# Antibody Fv variants against a Lysobacter DUF4189 domain-containing protein

Target, the DUF4189 domain-containing protein from Lysobacter: MRRYRRRFFLFLLCASTQASGEGKCPEGYYQAPGPEQGVINCLPRSTSTDNTEPQDGGPRWASRWGAIAFDYGVSNVGLGIAVASSSKRRAKSAALADCRAKGGLDCRVNLIYDNQCAVVIAATGYSRAHGGATTEIAAQRGMELCKAEGFDNCQVYYKACSLPEQIQ

Starting Fv, heavy and light variable domains: VH: QVQLVQSGAEVKKPGSSVKVSCKASGYTFTNHPISWVRQAPGQGLEWMGRINPNSGGTNYAQKFQGRVTITADKSTSTAYMELSSLRSEDTAVYYCARFNFVVSPEGDKHYWGQGTTVTVSS VL: QSVLTQPPSASGTPGQRVTISCSGSSSNIGFLEVNWYQQLPGTAPKLLIYDSSNRPRGVPDRFSGSKSGTSASLAISGLQSEDEADYYCAATDVSLKAYVFGGGIKLTVL

Structure prediction before any mutation:
């Protein structure tokens, strides 16, 4: 009688492959070097194999911002959210306004992100926002941190993307 | 107001053990892991380990595995760090710290105890 | 040897900008965020920057942080004499399942 015990080793190998450079951004986008903060920047891919240079009248893309605000007061109001805003300033203002509209007493922006995805990881006594090329990558980073910092019951509470939007 | 207040300085002989306490106040003790960090004279900071006071779960730095024991008492809101088989190179200031963010009126600060000097000498 | 590498010292004059570096790996800075601590003589460390670029309340805006790849930087503009301290980078390392500090850098204000 043989009994197979499967170890978690297979998952570790698959996870490290997913953490490499390929396939990090959603379909149709590629990962570019982020700003100096280590922020991921997903940019649209050219169509066809040999888009040698941008053409006048070809697709034009605009950056999009998101923001996540927390209430640092004593209330339990959820998140202040902005997605797909046309500027960093507008994303910040909208996230703060959303937090206040939900009854937040001391709302502050925790994360501003552009041309990427974001998640919030929550556990008892824990709430943190993380960016990444996809929500899956951001969640992997956030879940690993939450667990590594010693919290139990770490969960993905929120996820969204603010990717470049075609304006032409 | 979050405070971490540690026990007083200790002088120990090589081969003995030391147990340092860290009493927490101003927050829900069981909601936050507490870490222990040491700093030998003229040296950098070394993370030793942490405890989740709710579950009692611990994680230790490899350097201290087998010599360090971190515990917590929920009823007194106190964390403890015990280091055994002391050597002269264990002479250091030992800090407890709360590194994790909690959305709270104090904001996004990490909190440190005042430090406990442990001197190991013959 | 520290998991995160910092130069042992740096110096500057009042009013100048100083940049302090920290080098890590794909299991710490390259995967997660970096925190910065200031330590004045005889005191516990104080959080200066969290999550690579965020300032806690009460930290002046002349302190800024960034990261790129597996490296991080702390910049101090408008350097003041009270900035003379030891500075540590720190991050969670997912391979070691530990919090790791850099070796620290002593900043001297001339």
């Amino acid at each position: 009688m043989r009994r197979y015990r499967r170890r978690f080793f297979l998952f570790l190998l698959c996870a490290s492959t997913q953490a490499s450079g390929e396939g990090k951004c959603p379909e149709g986008y590629y990962q570019a070097p982020g700003p100096e903060q280590g922020v991921i920047n997903c940019l649209p891919r050219s169509t066809s194999t040999d888009n040698t240079e941008p053409q006048d009248g070809g697709p034009r893309w605009a950056s999009r911002w998101g923001a996540i605000a927390f209430d640092y007061g004593v209330s339990n109001v959820g998140l202040g959210i902005a997605v797909a805003s046309s500027s960093k300033r507008r994303a910040k203002s909208a996230a703060l306004a959303d937090c206040r509209a939900k009854g937040g007493l001391d709302c502050r922006v925790n994360l501003i992100y552009d041309n990427q995805c974001a998640v919030v990881i929550a556990a008892t006594g824990y709430s943190r926002a993380h960016g990444g090329a996809t929500t899956e990558i951001a969640a992997q980073r956030g879940m690993e941190l939450c667990k590594a910092e010693g919290f139990d019951n770490c969960q993905v509470y929120y996820k969204a993307c603010s990717l470049p939007e075609q304006i032409q | 107001q979050v405070q971490l207040v540690q026990s007083g300085a200790e002088v120990k002989k090589p081969g003995s053990s030391v147990k340092v306490s860290c009493k927490a106040s101003g927050y829900t003790f069981t909601n936050h892991p507490i870490s222990w960090v040491r700093q030998a004279p003229g040296q950098g900071l070394e993370w030793m380990g942490r405890i989740n006071p709710n579950s009692g779960g611990t994680n230790y730095a490899q350097k201290f595995q087998g010599r360090v024991t971190i515990t917590a008492d929920k009823s007194t809101s106190t964390a403890y760090m015990e280091l055994s088989s002391l050597r002269s190179e264990d002479t250091a200031v030992y800090y407890c710290a709360r590194f994790n963010f909690v959305v709270s009126p104090e904001g996004d600060k990490h909190y440190w105890g005042q430090g406990t000097t442990v001197t190991v000498s013959s | 040897q520290s998991v995160l590498t910092q130069p042992p010292s740096a110096s500057g004059t009042p009013g100048q900008r100083v940049t302090i570096s920290c080098s890590g790996s794909s299991s710490n800075i390259g995967f997660l965020e970096v925190n910065w601590y200031q330590q004045l003589p005889g005191t516990a460390p104080k959080l200066l920057i969290y999550d690579s670029s965020n300032r806690p309340r009460g930290v002046p805006d002349r302190f800024s942080g960034s990261k790129s790849g597996t490296s991080a930087s702390l910049a101090i503009s408008g350097l003041q004499s009270e900035d003379e301290a030891d500075y540590y980078c720190a991050a969670t390392d997912v391979s070691l399942k530990a919090y790791v500090f850099g070796g620290g850098i002593k900043l001297t204000v001339l």

The site on the target comprised a helix (R141 to E149), the loop after it (G150 to D152), a strand (Y126 to A129) and a patch around F70 and Y72. In the starting design, the light chain lay against the helix, CDR-H1 and CDR-H2 met the loop, and CDR-H3 reached target F70, Y72 and R128.

Antibody residues are marked heavy or light, and unmarked residues belong to the target. Numbering is sequential along each chain. All structures and effects came from comparing computed models, not from measurement. Each candidate was made from the best design so far, called the parent, and judged against it.

1. Heavy V102S was predicted to be advantageous. In CDR-H3, the valine had only grazed target G125, whereas the serine rested on Y126 and hydrogen-bonded to the backbone of S127. The pose shifted, and the backbones of heavy F101 and heavy V103 gained hydrogen bonds to R128 and S127, respectively. In this parent, a small polar residue probably helped the loop settle along the target strand. This candidate became the parent.

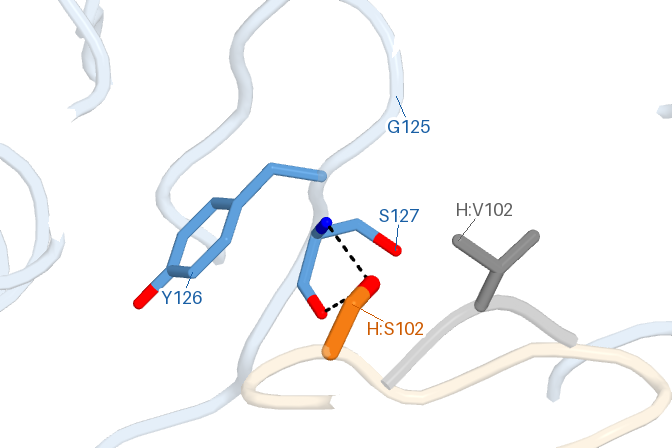
Heavy V102S near target G125, Y126 and S127, with the old binder laid onto the new pose (old side chain gray, new one orange, target residues blue). Each close-up shows one of several predicted models, with close polar atoms joined by dashes; the text goes by what most predictions agree on, which may be fewer bonds.

2. Light Y50E gave weaker predicted binding. Neither residue at this framework position held a steady target contact, so the cause was not evident locally. The pose moved, however, taking light F31 off L145 and light V94 off L145 and A148, which suggests an indirect cost at the helix. The tyrosine was kept.

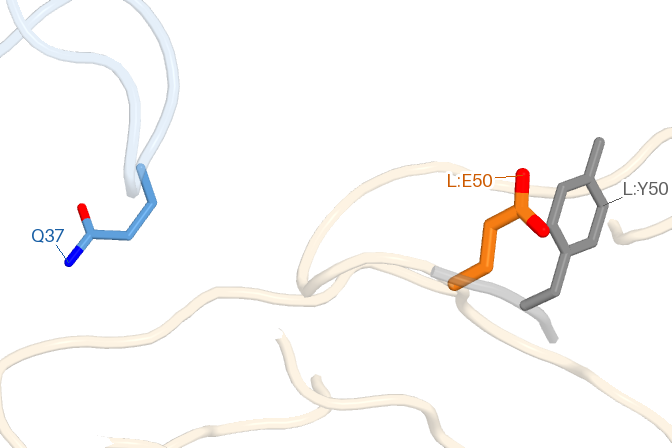
Light Y50E, shown with target Q37.

3. Heavy S55R + light D51W + light T92Y was predicted to be severely damaging. Heavy R55 traded the serine's hydrogen bond to D152 for one to N153. Light W51 lay against R128 but could not replace the aspartate's salt bridge to it, and light Y92 touched only A148, where threonine had also reached L145 and E149. The pose shifted and CDR-H3 lost its hydrogen bonds to S127. Bulky residues may have fitted poorly where small polar ones had sat, though no mutation was isolated. The parent stood.

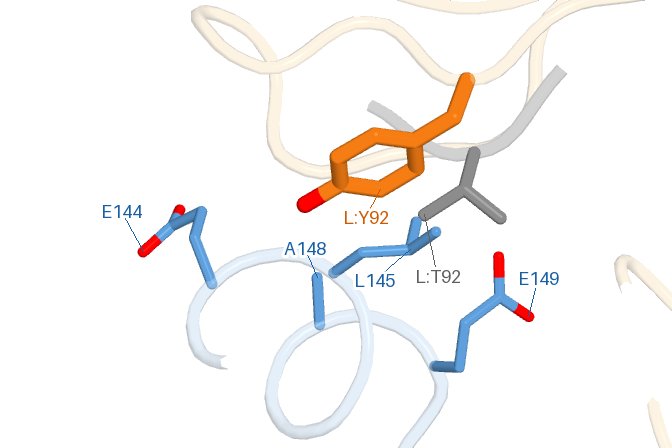
Light T92Y beside target E144, L145, A148 and E149.

4. Heavy R50Y + light L32R + light T92V was computed to be highly unfavorable. Heavy Y50 still touched G150 but lacked the arginine's contact with E149 and its hydrogen bond to the A148 backbone. Light R32 bonded to the A129 backbone while approaching the like charges of R128 and R141, and light V92 kept the threonine's packing. Arginine suits the exposed carbonyls at the end of an acidic helix, so losing heavy R50 is one plausible but unproven cause. The candidate was dropped.

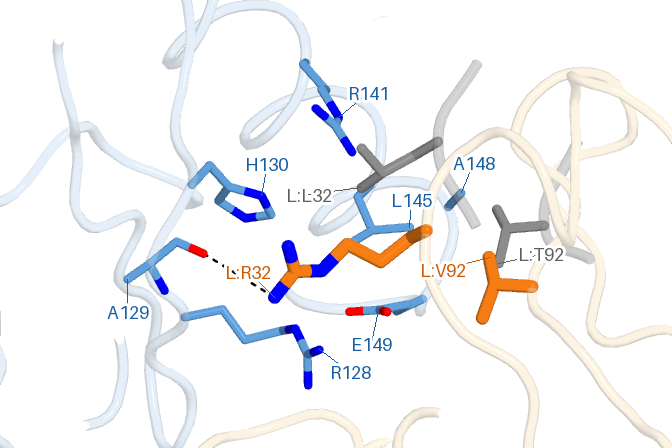
Light L32R and light T92V among target R128, A129, H130, R141, L145, A148 and E149.

5. With heavy V103Q + heavy S104G + light L32R, predicted binding was stronger. Heavy Q103 kept the backbone pairing with S127, left F70, and added contact with R128 and hydrogen bonds to Y72 and the A129 backbone. Heavy G104, like the serine, scarcely met the target, although glycine can let a loop bend differently. Light R32 stayed on L145 and formed a salt bridge with E149, despite lying near R128. The gain could not be assigned to any one mutation, and all three passed into the new parent.

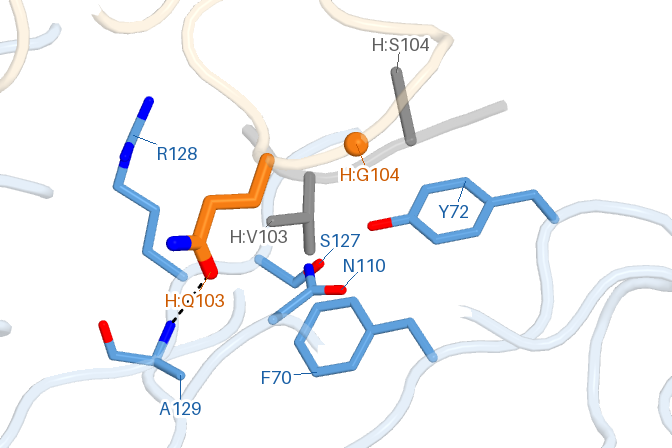
Heavy V103Q and heavy S104G with target F70, Y72, N110, S127, R128 and A129.

6. The reversion light R32L left predicted binding about the same. Leucine packed against R128 and L145, giving up the E149 salt bridge but also removing a positive charge from beside R128. These effects may have cancelled in a spot flanked by both charges. The parent retained arginine.

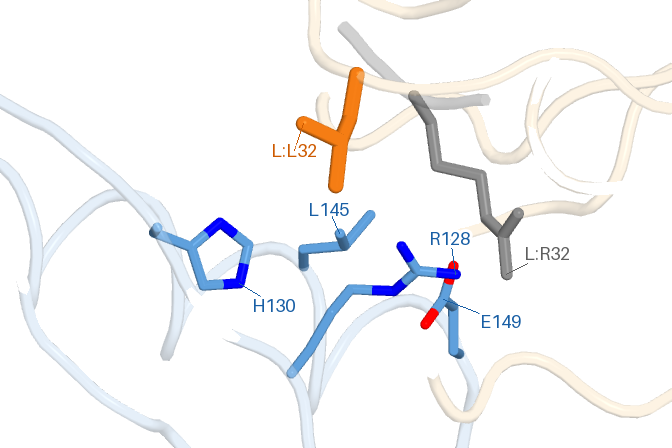
Light R32L next to target R128, H130, L145 and E149.

7. Heavy Q103V, also a reversion, was predicted to be tolerated, with no clear gain or loss. Valine lost the hydrogen bonds to Y72 and A129, regained F70 and preserved the backbone pairing with S127. The main chain therefore seemed to matter more here than the side chain. Glutamine stayed in the parent.

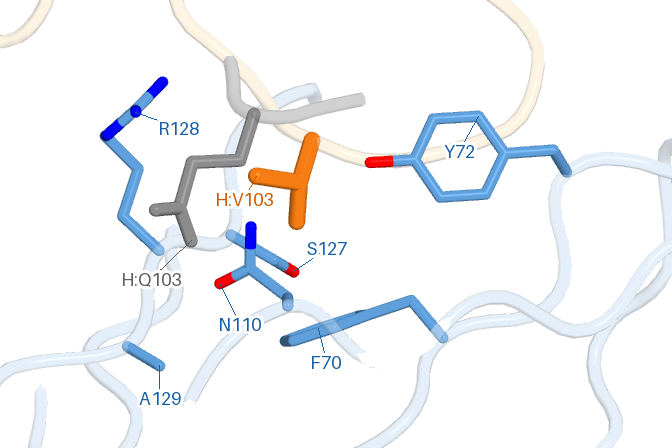
Heavy Q103V with target F70, Y72, N110, S127, R128 and A129.

8. Heavy S55N was computed to be neutral. The asparagine leaned on D152 without the serine's hydrogen bond, but neighboring heavy N54 picked up a bond to the same aspartate. CDR-H2 apparently had more than one way to satisfy this carboxylate. The mutation was not carried forward.

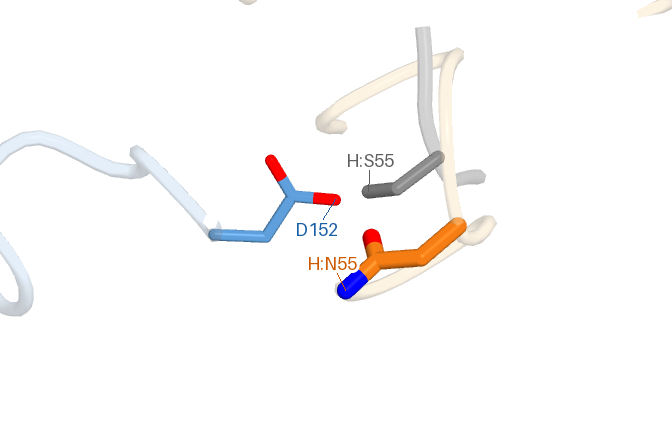
Heavy S55N beside target D152.

9. Heavy Q103A + light F31V + light R32G made little difference to predicted binding. Heavy A103 lost several glutamine contacts but still paired with the S127 backbone and touched R128. Light V31 retained only packing on R141, where phenylalanine had also covered E144 and L145, and light G32 lost the salt bridge and merely brushed L145. The larger side chains seemed dispensable, at least when trimmed together. The parent was unchanged.

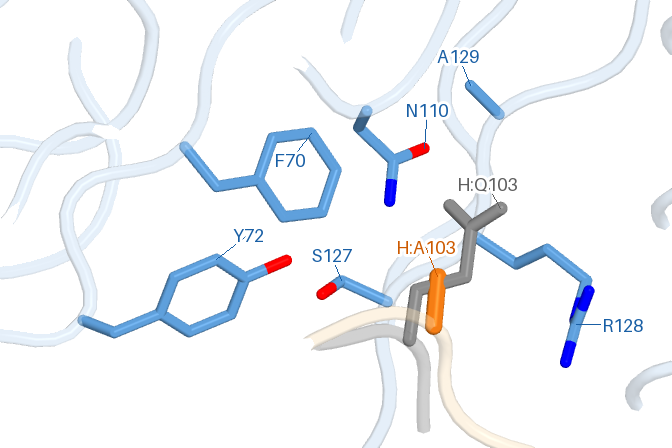
Heavy Q103A with target F70, Y72, N110, S127, R128 and A129.

10. For heavy N31H, predicted binding was level with the parent's. Histidine sat against T124 just as asparagine had, so the ring appeared to add nothing at this CDR-H1 position. Asparagine was retained.

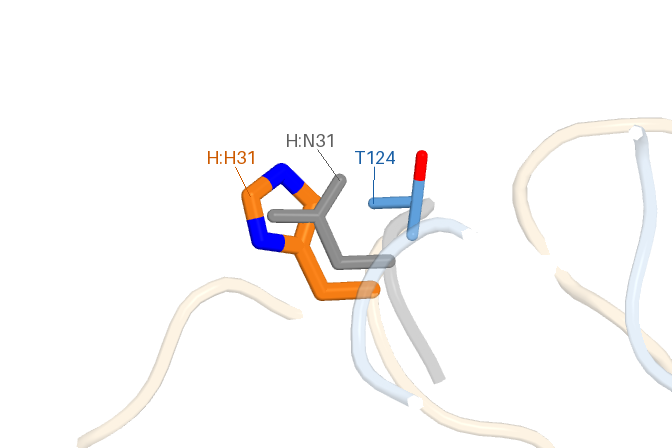
Heavy N31H next to target T124.

11. Heavy P33M + heavy F101D + light R32E was predicted to be damaging. Heavy M33 added E149 to the proline's contacts with G150 and F151, and light E32 formed a salt bridge with R128 in place of the arginine's with E149. Heavy D101 lost the aromatic packing on Y126 and brought a negative charge close to E149, and the pose shifted. More acid near an acidic helix is a likely liability, though the mutations were not separated. None was kept.

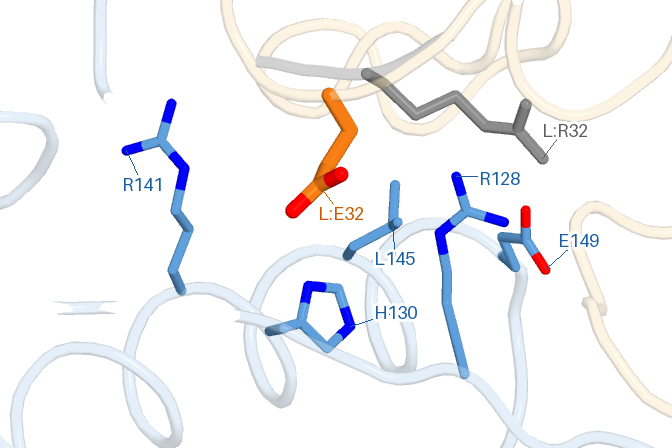
Light R32E among target R128, H130, R141, L145 and E149.

12. Heavy P33E + heavy R50N + heavy P105L made predicted binding far weaker. The complex could not be modelled reliably, so the new contacts are unknown. In the parent, heavy P33 had rested on G150 and F151, heavy R50 had engaged A148 to G150, and heavy P105 had touched Y72 and R108. Removing two rigid prolines and making the surface near E149 more negative could both have contributed. The parent remained.

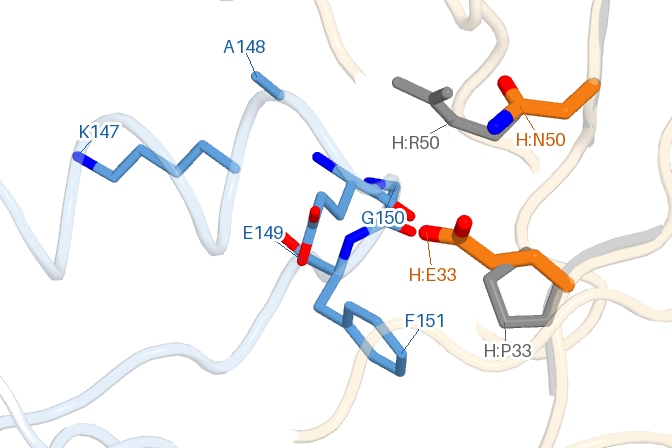
Heavy P33E and heavy R50N, with the variant laid onto the parent's pose, near target K147, A148, E149, G150 and F151.

13. Heavy G107A was computed to be favorable. Glycine had made no lasting contact, while alanine packed against Y72. Elsewhere in CDR-H3, heavy S102 gained Y126, heavy Q103 gained F70 but lost its bond to Y72, and heavy P105 exchanged R108 for D71. The methyl group probably supplied a small nonpolar contact and may have steadied the loop. This candidate became the parent.

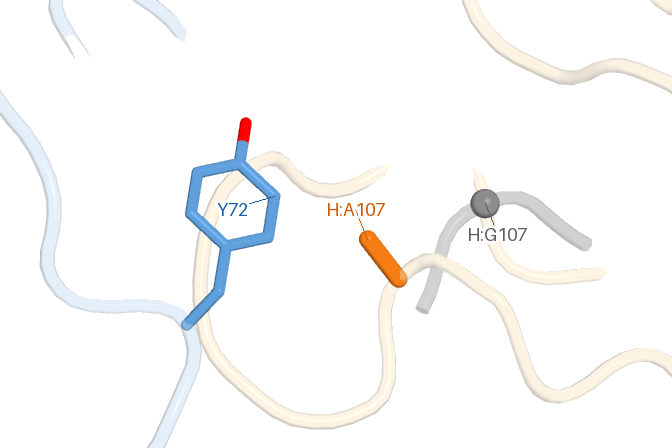
Heavy G107A beside target Y72.

14. Heavy H32Y + heavy S102V + light R32Y was predicted to be tolerated, without improvement. Heavy Y32 made fuller contact with G125 than histidine had. Heavy V102 stayed on Y126 but lost the serine's hydrogen bond to S127. Light Y32 gave up the E149 salt bridge, lay against R128, H130 and L145, and bonded to the A129 backbone. Either gains offset losses or the serine mattered less in the remodelled loop. The parent was kept.

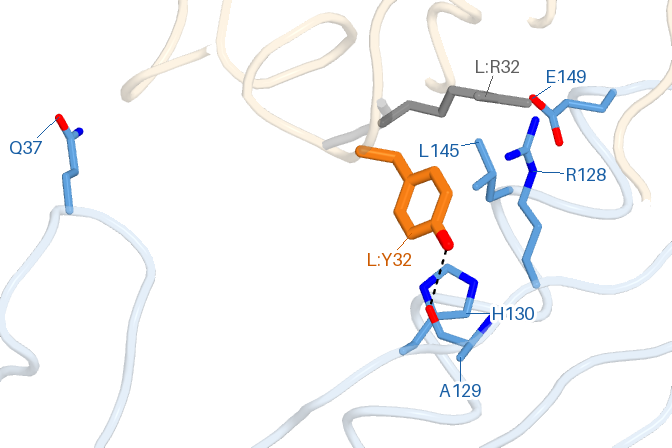
Light R32Y with target Q37, R128, A129, H130, L145 and E149.

The best design overall was candidate 13, which differed from the start by heavy V102S + heavy V103Q + heavy S104G + heavy G107A + light L32R. Its predicted binding was far stronger than the starting design's, and its interface was modelled with confidence.

Final sequence: VH: QVQLVQSGAEVKKPGSSVKVSCKASGYTFTNHPISWVRQAPGQGLEWMGRINPNSGGTNYAQKFQGRVTITADKSTSTAYMELSSLRSEDTAVYYCARFNFSQGPEADKHYWGQGTTVTVSS VL: QSVLTQPPSASGTPGQRVTISCSGSSSNIGFREVNWYQQLPGTAPKLLIYDSSNRPRGVPDRFSGSKSGTSASLAISGLQSEDEADYYCAATDVSLKAYVFGGGIKLTVL

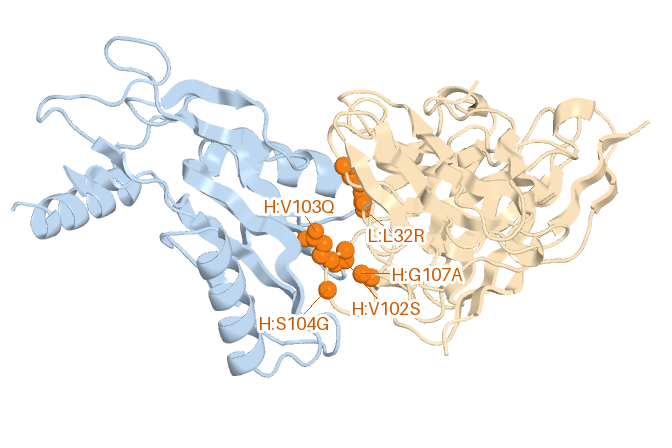
The whole final complex, with the target pale blue, the binder pale orange and the side chains that differ from the start as orange spheres.

Against this target, the predictions favor a CDR-H3 that hydrogen-bonds along the S127 to A129 strand, with aromatic heavy F101 on Y126, a small residue such as serine at heavy 102, and alanine at heavy 107 against Y72. Heavy 103 appears to contribute mainly through its backbone, and heavy 31 and light 32 also allow some variety. At the helix end and the following loop, the favored designs keep compact heavy P33, positive heavy R50 and small polar donors at heavy 52 and 55 near D152. On the light chain, they keep aromatic light Y50, acidic light D51 opposite R128, and small light T92 and light V94 against the helix.

The predictions disfavor glutamate at light 50. On the evidence of combined mutations only, they also argue against replacing heavy R50 or heavy P105, placing acids at heavy 33 or 101, and putting bulky residues at heavy 55, light 51 or light 92.